# Side-chain replacements in a minibinder against an N-acetyltransferase domain-containing protein

The target was an N-acetyltransferase domain-containing protein.

Target sequence: MDAAMPTEISFRQPTPDDAARCFEIETSAYEGDEAATLEKIATRIALYPEGFVILEADGKIAGFINSGCAFEVVMSDEEFKELVGHDPAAPNAVIMSVVVDPAEQGKGYSKLLMQHFIARMKAMDKKTIHLMCKEAHVPLYARMGYRYTRPSASDHGGMAWHEMVMEL

Starting minibinder: EEEEEGEGEEERRRRQRRIRSRLQQAAALIAAAIALEKGLSEEETKELRAIFLDIADEIADALQ

A model of the two together, with the target as the first chain:
Amino acid sequence: MDAAMPTEISFRQPTPDDAARCFEIETSAYEGDEAATLEKIATRIALYPEGFVILEADGKIAGFINSGCAFEVVMSDEEFKELVGHDPAAPNAVIMSVVVDPAEQGKGYSKLLMQHFIARMKAMDKKTIHLMCKEAHVPLYARMGYRYTRPSASDHGGMAWHEMVMEL
Amino acid sequence: EEEEEGEGEEERRRRQRRIRSRLQQAAALIAAAIALEKGLSEEETKELRAIFLDIADEIADALQ
């Protein structure tokens, strides 16, 4: 028997049963109160599973990416994080977050999740994908095909967030 | 005698959107709970969710 087998990577939509494990990953990846609640994760899974991508490594959930869709994209809309204004028929996808289990970090899984998500949005005939990121990550997303559009709301005491869009 | 409305067009649209979203969230969670309870397949769960979301949208339309 070989000493090492390649890790089997697969992607899928969530089911209601996945909420608990996704919540465990969410809370493990963030410290303190910054993690989304179980209820919020369950709602995102229940309302728009088609825009929620789970990455499995050797049959176990290692990370996920989730999203909503809008006809008018306003990245500063805090209510959209609760999917207020979400419409799955809308052509513009907005990424909520990309999360990888700390035990599985450093393996490129966030990049694989993004690549798969892009392909899925194309298959769903979405016109754009929007995200926000810190300045340091702008070159990374630009290499993936995102275009810089504008700085988001400025923070006098911190780093600015930057809006980017991919046209599909 | 006409009363002056203090609510702007943008505020009314935001309120209507919030109401629709709350109805859709409740509908999706109910469908998910039923699907889990009954052990529905992925396809059956998707169909049930669509039914509940259609009802939620009809209620939201009636409240506009």

Every structure and binding effect described here was predicted by computation rather than measured.

## p.Gln24Glu + p.Arg49Gln + p.Leu53Val

The mutant p.Gln24Glu + p.Arg49Gln + p.Leu53Val was a far poorer predicted binder than the starting design, and could not be placed reliably on the target. Arg49, in the binder's second helix, had rested against target Pro49 and formed a salt bridge with target Glu50, which neutral glutamine cannot do. Binder Gln24 and Leu53 had only grazed the target near Leu47. The lost charge pair was therefore a plausible cause, though not an isolated one, and the starting sequence remained the working design.

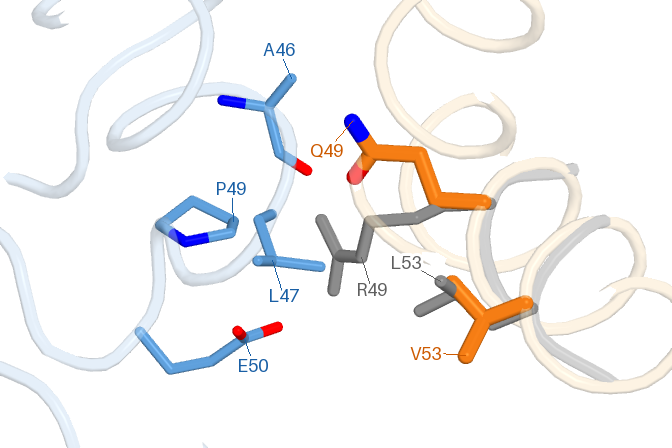
Replacements p.Arg49Gln + p.Leu53Val, overlaid on the earlier pose near target Leu47, Pro49 and Glu50, with old side chains gray, new ones orange and target residues blue. These views use one predicted model apiece and draw its polar contacts as dashes; only those that persist from model to model count as bonds in the text.

## p.Ala32Ile

On its own, p.Ala32Ile produced a far poorer predicted binder and was discarded. Ala32, in the binder's first helix, had sat against target Pro16, whereas the mutant had no dependable binding pose. Isoleucine is also nonpolar but is larger and branched, which suggested that there was little room beside the proline ring.

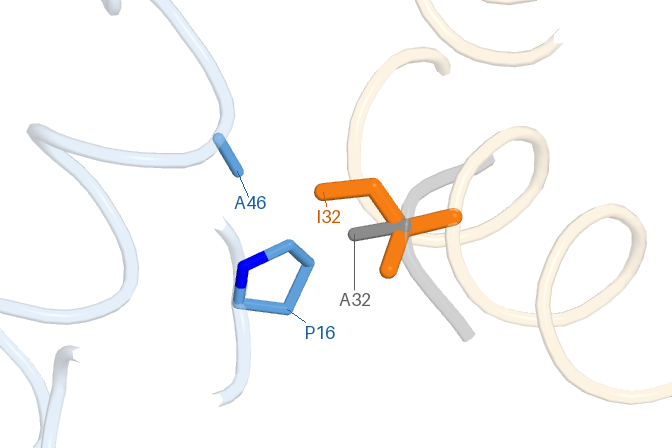
Replacement p.Ala32Ile beside target Pro16 and Ala46.

## p.Ala32Ser + p.Glu42Tyr + p.Lys46Gln

Combining p.Ala32Ser + p.Glu42Tyr + p.Lys46Gln gave a poorer predicted binder, so the working design was unchanged. The binder's small Ser32 kept the contact with target Pro16. In the second helix, Tyr42 packed and hydrogen-bonded with target Gln13, which glutamate had only brushed, while Gln46 stayed peripheral. Binder Thr45 and Arg49 gained contacts, and Arg17 left target Gly85. These shifts did not readily explain the decline.

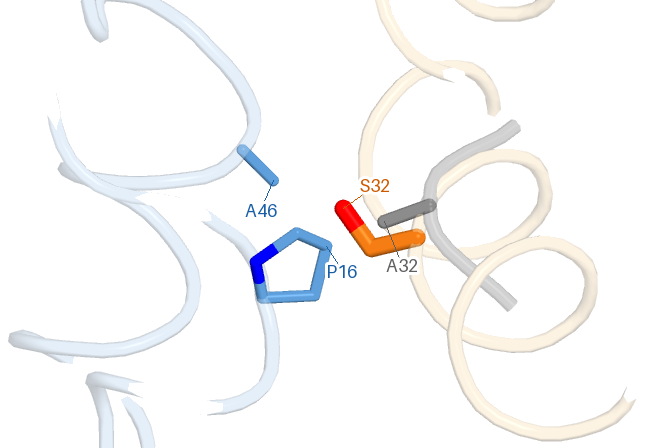
Replacement p.Ala32Ser beside target Pro16 and Ala46.

## p.Arg17His + p.Ala32Lys + p.Glu42Met

With p.Arg17His + p.Ala32Lys + p.Glu42Met, the design became a far poorer predicted binder, of uncertain placement, and was not kept. Binder Arg17 had lain against target Gly85, and Glu42 had scarcely reached the target. A long, charged lysine facing target Pro16 fitted the idea of limited room at binder position 32, although the accompanying replacements may have contributed.

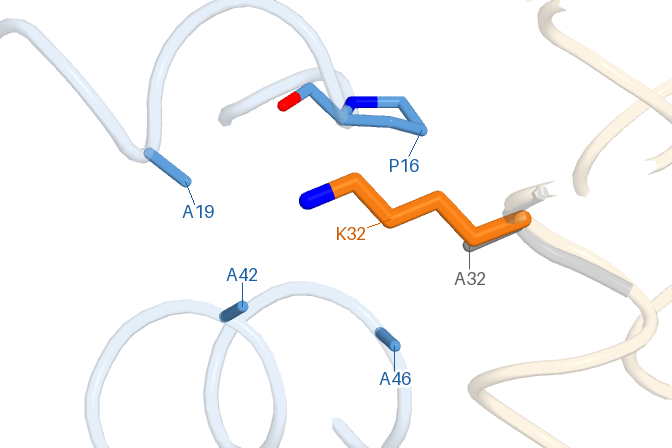
Replacement p.Ala32Lys, overlaid on the earlier pose near target Pro16, Ala19, Ala42 and Ala46.

## p.Gln25Ala

The single replacement p.Gln25Ala yielded a better predicted binder, which became the working design. Gln25, in the binder's first helix, had packed against target Thr43 and hydrogen-bonded to the backbone of target Glu82; alanine merely skimmed Thr43. Binder Arg17 and Ala32 also lost their contacts with target Gly85 and Pro16, respectively. Contacts thus did not account for the gain, which may have reflected alanine's preference for helices or the removal of a flexible polar group from the interface.

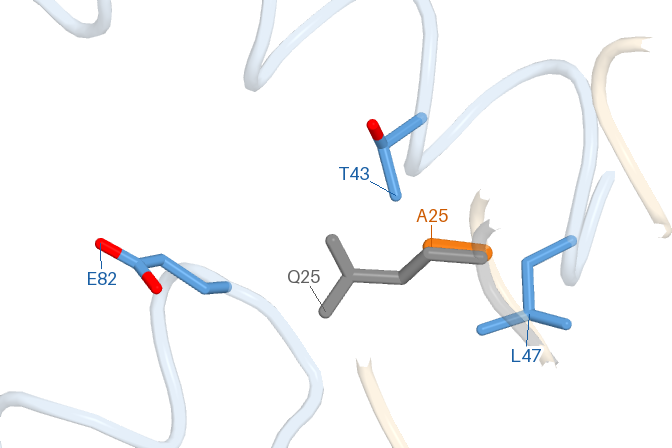
Replacement p.Gln25Ala near target Thr43, Leu47 and Glu82.

## p.Gln16Leu + p.Ala33Glu + p.Glu58Arg

A mutant carrying p.Gln16Leu + p.Ala33Glu + p.Glu58Arg was a far poorer predicted binder and was dropped. No reliable pose emerged, yet none of the original binder residues had made lasting contact with the target. Lost contacts could not explain this result, leaving an indirect effect on the binder's fold or charge distribution as a possibility.

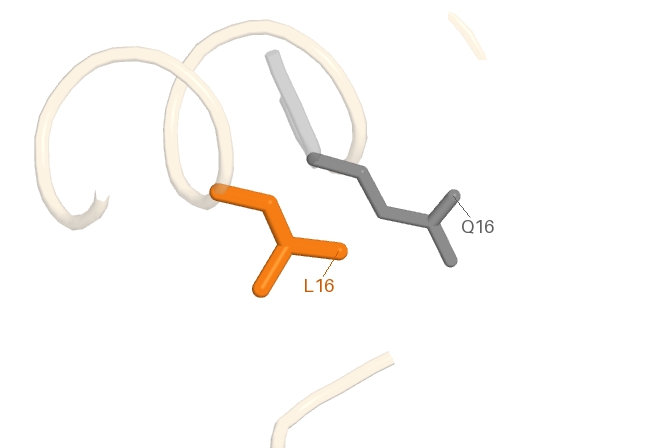
Replacement p.Gln16Leu, with no target residue close enough to be drawn.

## p.Arg14His + p.Ser21Val + p.Leu36Asn

Introducing p.Arg14His + p.Ser21Val + p.Leu36Asn into the first helix made a poorer predicted binder, which was set aside. Binder His14 made a new hydrogen bond to target Glu79, but Arg18 stopped packing there. Val21 lay against target Val84, as serine had, while Asn36 gave up leucine's contact with target Pro16. Either that loss or the branched valine might have outweighed the new bond.

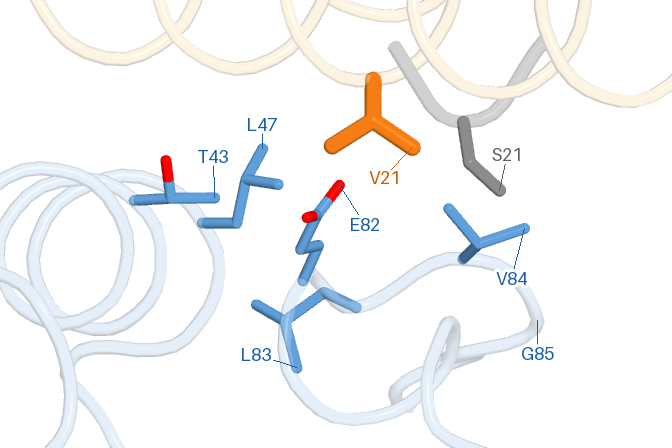
Replacement p.Ser21Val near target Glu82, Leu83, Val84 and Gly85.

## p.Ala33Gly + p.Glu42Phe

Together, p.Ala33Gly + p.Glu42Phe gave a better predicted binder, and both entered the working design. Binder position 33 stayed clear of the target. Phe42 settled against target Thr15, offering a broad nonpolar surface to a loop that glutamate had only brushed at Gln13. The first helix also adjusted: Arg22 gained a salt bridge with target Glu79, Arg18 traded packing on Glu79 for Val84, and Leu29 moved from target Ala46 to Thr43. Neither replacement could be credited alone.

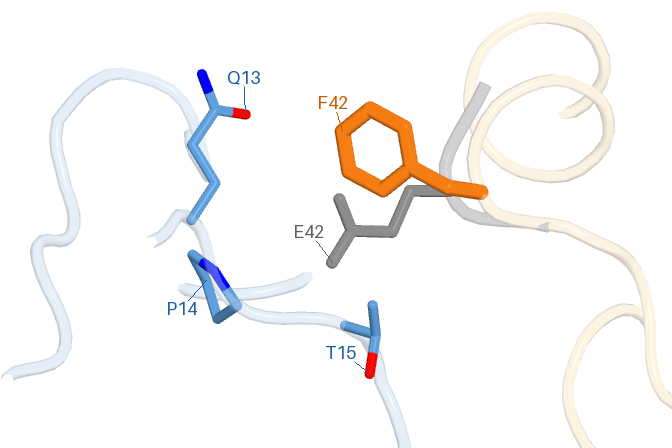
Replacement p.Glu42Phe near target Gln13, Pro14 and Thr15, with the old binder overlaid on the new pose.

## p.Ser21Tyr + p.Arg22His + p.Arg49Trp

The combination p.Ser21Tyr + p.Arg22His + p.Arg49Trp was a far poorer predicted binder, lacking a credible pose, and was rejected. Binder Ser21 had touched target Val84 and hydrogen-bonded to the backbone of Gly85, a close approach that tyrosine would probably obstruct. Binder Arg22 had formed salt bridges with target Glu79 and Glu82, and Arg49 with target Glu50. Neither a mostly neutral histidine nor tryptophan was likely to replace those charge pairs.

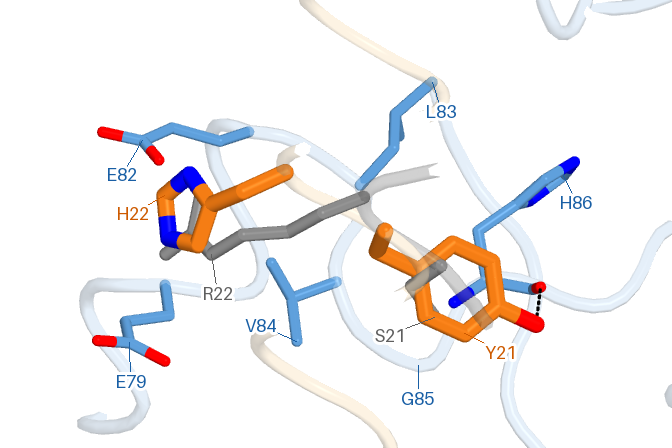
Replacements p.Ser21Tyr + p.Arg22His near target Glu79, Glu82, Val84 and Gly85.

## p.Lys46Ala

After p.Lys46Ala, the mutant was about as good a predicted binder as the working design, which was retained. Neither lysine nor alanine at this second-helix position engaged the target consistently. Binder Leu29 shifted from target Thr43 to Ala46, and Thr45 left target Pro16. The lysine appeared dispensable in this background.

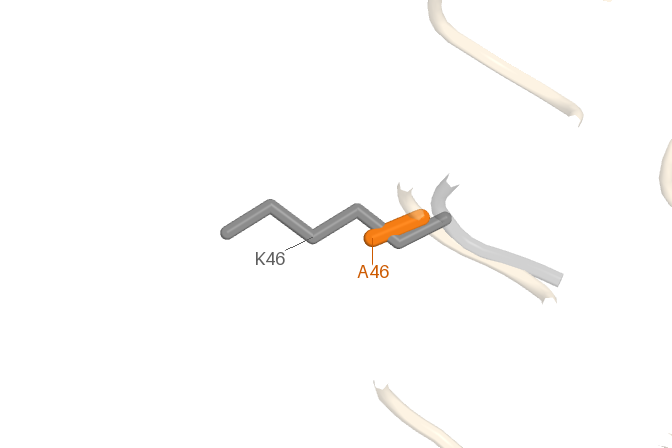
Replacement p.Lys46Ala, with no target residue close enough to be drawn.

## p.Leu36Ser

The replacement p.Leu36Ser left the design neither a clearly better nor a clearly poorer predicted binder, and was not adopted on this showing. Binder Leu36 had covered target Pro16 and Asp17, whereas serine reached only Pro16. Elsewhere, gains such as binder Leu29 and Ala32 meeting target Ala46 came with losses, including Arg22's salt bridge to target Glu79. A large hydrophobic side chain seemed unnecessary at position 36.

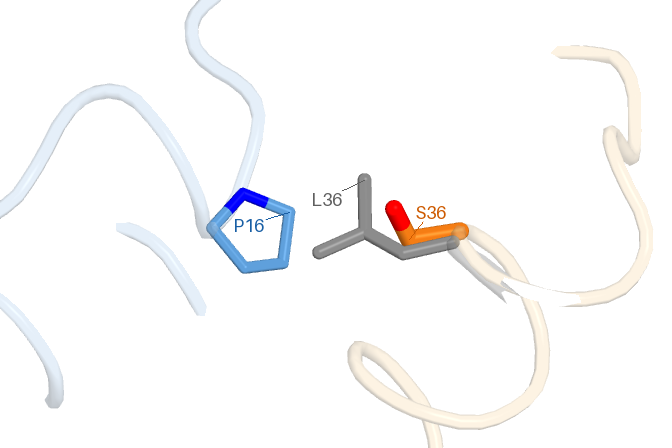
Replacement p.Leu36Ser beside target Pro16, with the old binder overlaid on the new pose.

## p.Glu4Gly + p.Glu10Arg + p.Gln24Arg

From p.Glu4Gly + p.Glu10Arg + p.Gln24Arg came a better predicted binder, and all three were carried forward. Binder Gly4, in a loop, made no steady contact. In the first helix, Arg10 grazed target Glu72, and Arg24 grazed target Leu47 and Pro88, much as glutamine had grazed Leu47 and His86.

The firmer gains lay elsewhere. Binder Arg14 and Arg18 formed salt bridges with target Glu72 and Asp77, respectively, and Arg17 met target Phe71, although Leu53 left target Leu47. Each replacement made the binder more positive, which may have suited this acidic stretch of the target.

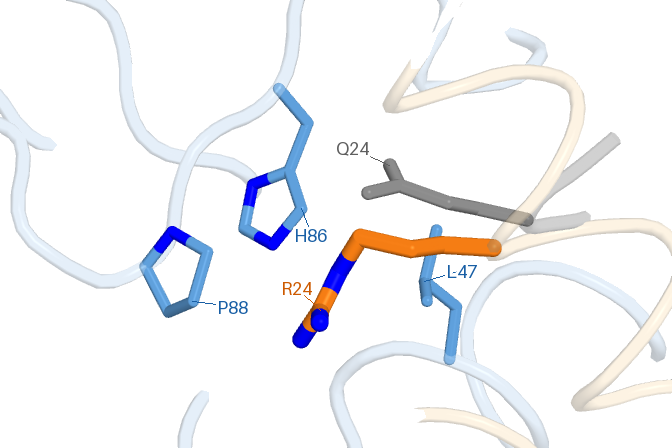
Replacement p.Gln24Arg near target Leu47, His86 and Pro88.

## p.Arg17Ser + p.Leu36Ser + p.Ala50Asp

The set p.Arg17Ser + p.Leu36Ser + p.Ala50Asp made a better predicted binder and became the working design. Binder Ser36 exchanged leucine's packing on target Pro16 and Asp17 for a hydrogen bond to Asp17, a natural partner for a hydroxyl group. Ser17 relinquished target Phe71, and position 50 remained out of contact.

The salt bridges to target Glu72 and Asp77 disappeared, but binder Arg22 paired with target Glu82, Lys46 paired with Glu50, and Arg49 hydrogen-bonded to the backbone of target Leu47. Since p.Leu36Ser alone had made little difference, the gain probably depended on its companions or on the altered background.

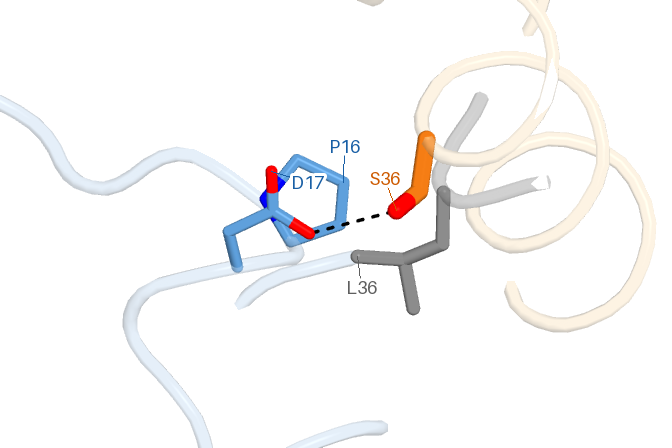
Replacement p.Leu36Ser beside target Pro16 and Asp17.

## p.Ser21Glu + p.Ser36Ala + p.Arg49Phe

Applying p.Ser21Glu + p.Ser36Ala + p.Arg49Phe resulted in a far poorer predicted binder, with no trustworthy pose, and none was kept. Binder Glu21 put a longer, negative side chain where serine had bonded to target Gly85, near the target's own glutamates. Ala36 lacked the hydroxyl that had engaged target Asp17. Phe49 could reproduce neither arginine's salt bridge to target Glu50 nor its hydrogen bond to the Leu47 backbone. Any of these could have contributed.

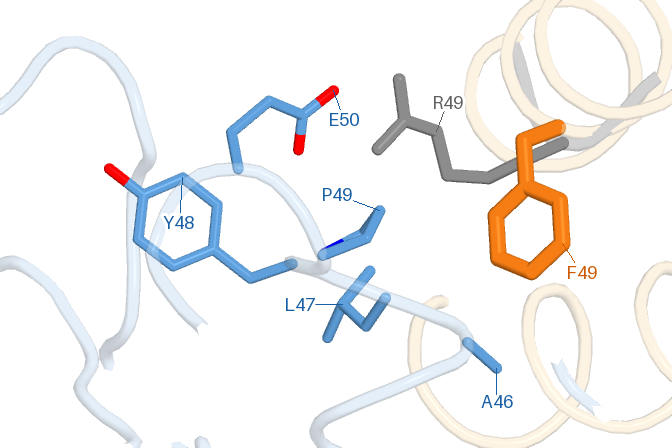
Replacement p.Arg49Phe, overlaid on the earlier pose near target Leu47, Pro49 and Glu50.

## p.Arg18Ile + p.Ser21Asn + p.Lys46Met

The mutant bearing p.Arg18Ile + p.Ser21Asn + p.Lys46Met was a far poorer predicted binder and was not taken further. Binder Arg18 had packed on target Glu79 and Val84 and formed a salt bridge with Glu79, which isoleucine hardly reached. Asn21 stayed against target Val84 but hydrogen-bonded to the backbone of Glu82 instead of Gly85. Met46 still touched target Glu50, without lysine's charge pairing.

Binder Arg22 also lost its hold on target Glu79 and Val84. New contacts, including a salt bridge from binder Arg14 to Glu79, apparently did not compensate for the disrupted network.

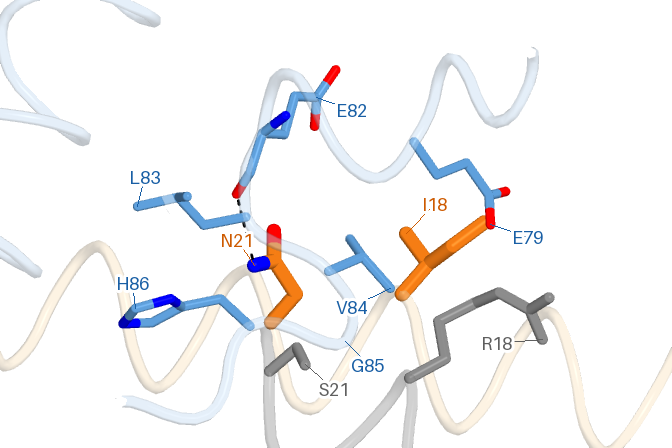
Replacements p.Arg18Ile + p.Ser21Asn near target Glu79, Glu82, Val84 and Gly85.

## p.Arg22Asn + p.Leu29Phe

Pairing p.Arg22Asn + p.Leu29Phe gave a far poorer predicted binder that could not be positioned with confidence, so the working design stood. Asparagine was short and uncharged where binder Arg22 had bridged target Glu79 and Glu82 and leaned on Val84. Binder Leu29 had fitted against Ala42 and Thr43 on a target helix, where a rigid aromatic ring may have been too bulky. The two effects could not be separated.

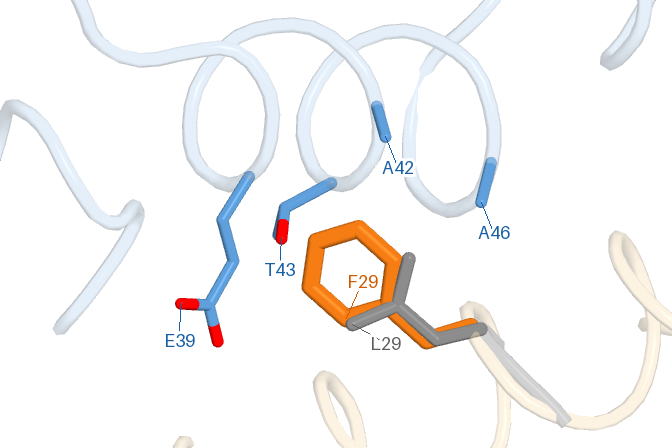
Replacement p.Leu29Phe, overlaid on the earlier pose near target Glu39, Ala42, Thr43 and Ala46.

## p.Arg22Glu + p.Leu29Tyr + p.Arg49Glu

With p.Arg22Glu + p.Leu29Tyr + p.Arg49Glu, the result was a far poorer predicted binder without a reliable pose, and it was discarded. The charge reversals probably turned attraction into repulsion, at target Glu79 and Glu82 for binder position 22 and at target Glu50 for position 49. Binder Tyr29 added a large ring where leucine had met target Ala42 and Thr43, although its own contribution remained unknown.

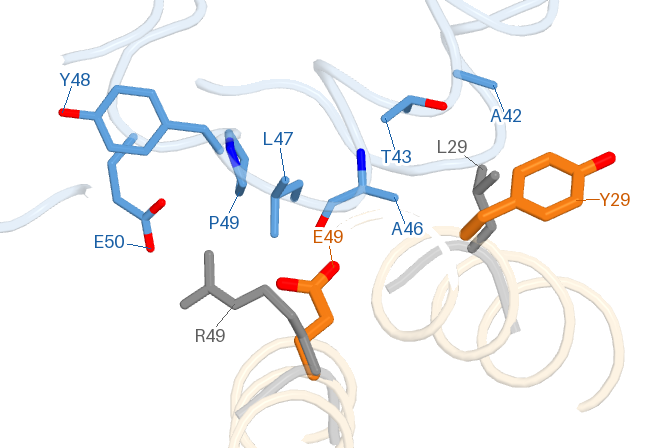
Replacements p.Leu29Tyr + p.Arg49Glu, overlaid on the earlier pose near target Ala42, Thr43, Leu47 and Glu50.

## The final design and the target's preferences

The best design overall carried p.Glu4Gly + p.Glu10Arg + p.Arg17Ser + p.Gln24Arg + p.Gln25Ala + p.Ala33Gly + p.Leu36Ser + p.Glu42Phe + p.Ala50Asp. It was a far better predicted binder than the starting design, with a confidently modelled interface.

Final sequence: EEEGEGEGERERRRRQSRIRSRLRAAAALIAAGIASEKGLSFEETKELRDIFLDIADEIADALQ

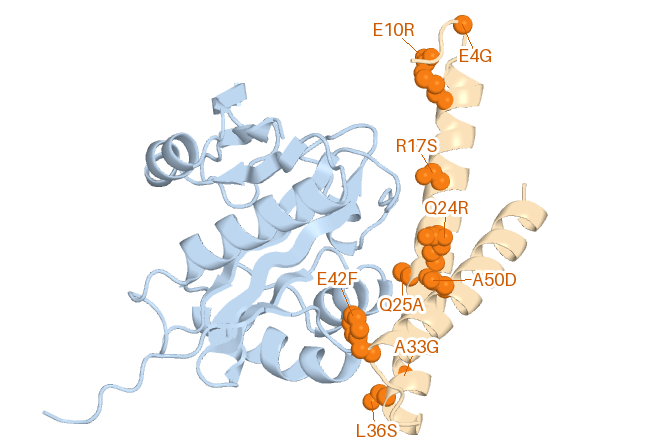
The final complex, with the target pale blue, the binder pale orange and side chains that differ from the start shown as orange spheres.

The predictions favored positive side chains facing the target's glutamates: binder Arg18 and Arg22 at Glu79 and Glu82, and Arg49 at Glu50. Every mutant lacking one of these arginines was a far poorer predicted binder, though each carried other replacements too. Binder Lys46 also paired with Glu50 but had been dispensable earlier.

Between these charged sites, the predictions favored compact nonpolar residues: binder Ala28 against target Ala46 and Leu47, Leu29 against target Ala42 and Thr43, and Ala32 against target Pro16. Alanine was preferred to glutamine at binder position 25. Small hydroxyl side chains suited binder position 21, by target Val84 and Gly85, and position 36, by target Asp17, where leucine had also served. Binder Phe42, Thr45 and Leu53 completed the interface at target Gln13, Pro16 and Leu47, respectively.

The clearest feature to avoid was bulk at binder position 32. On the less direct evidence of combined replacements, the predictions also disfavored larger residues at 21, aromatic rings at 29, and neutral or acidic substitutes for the arginines at 18, 22 and 49.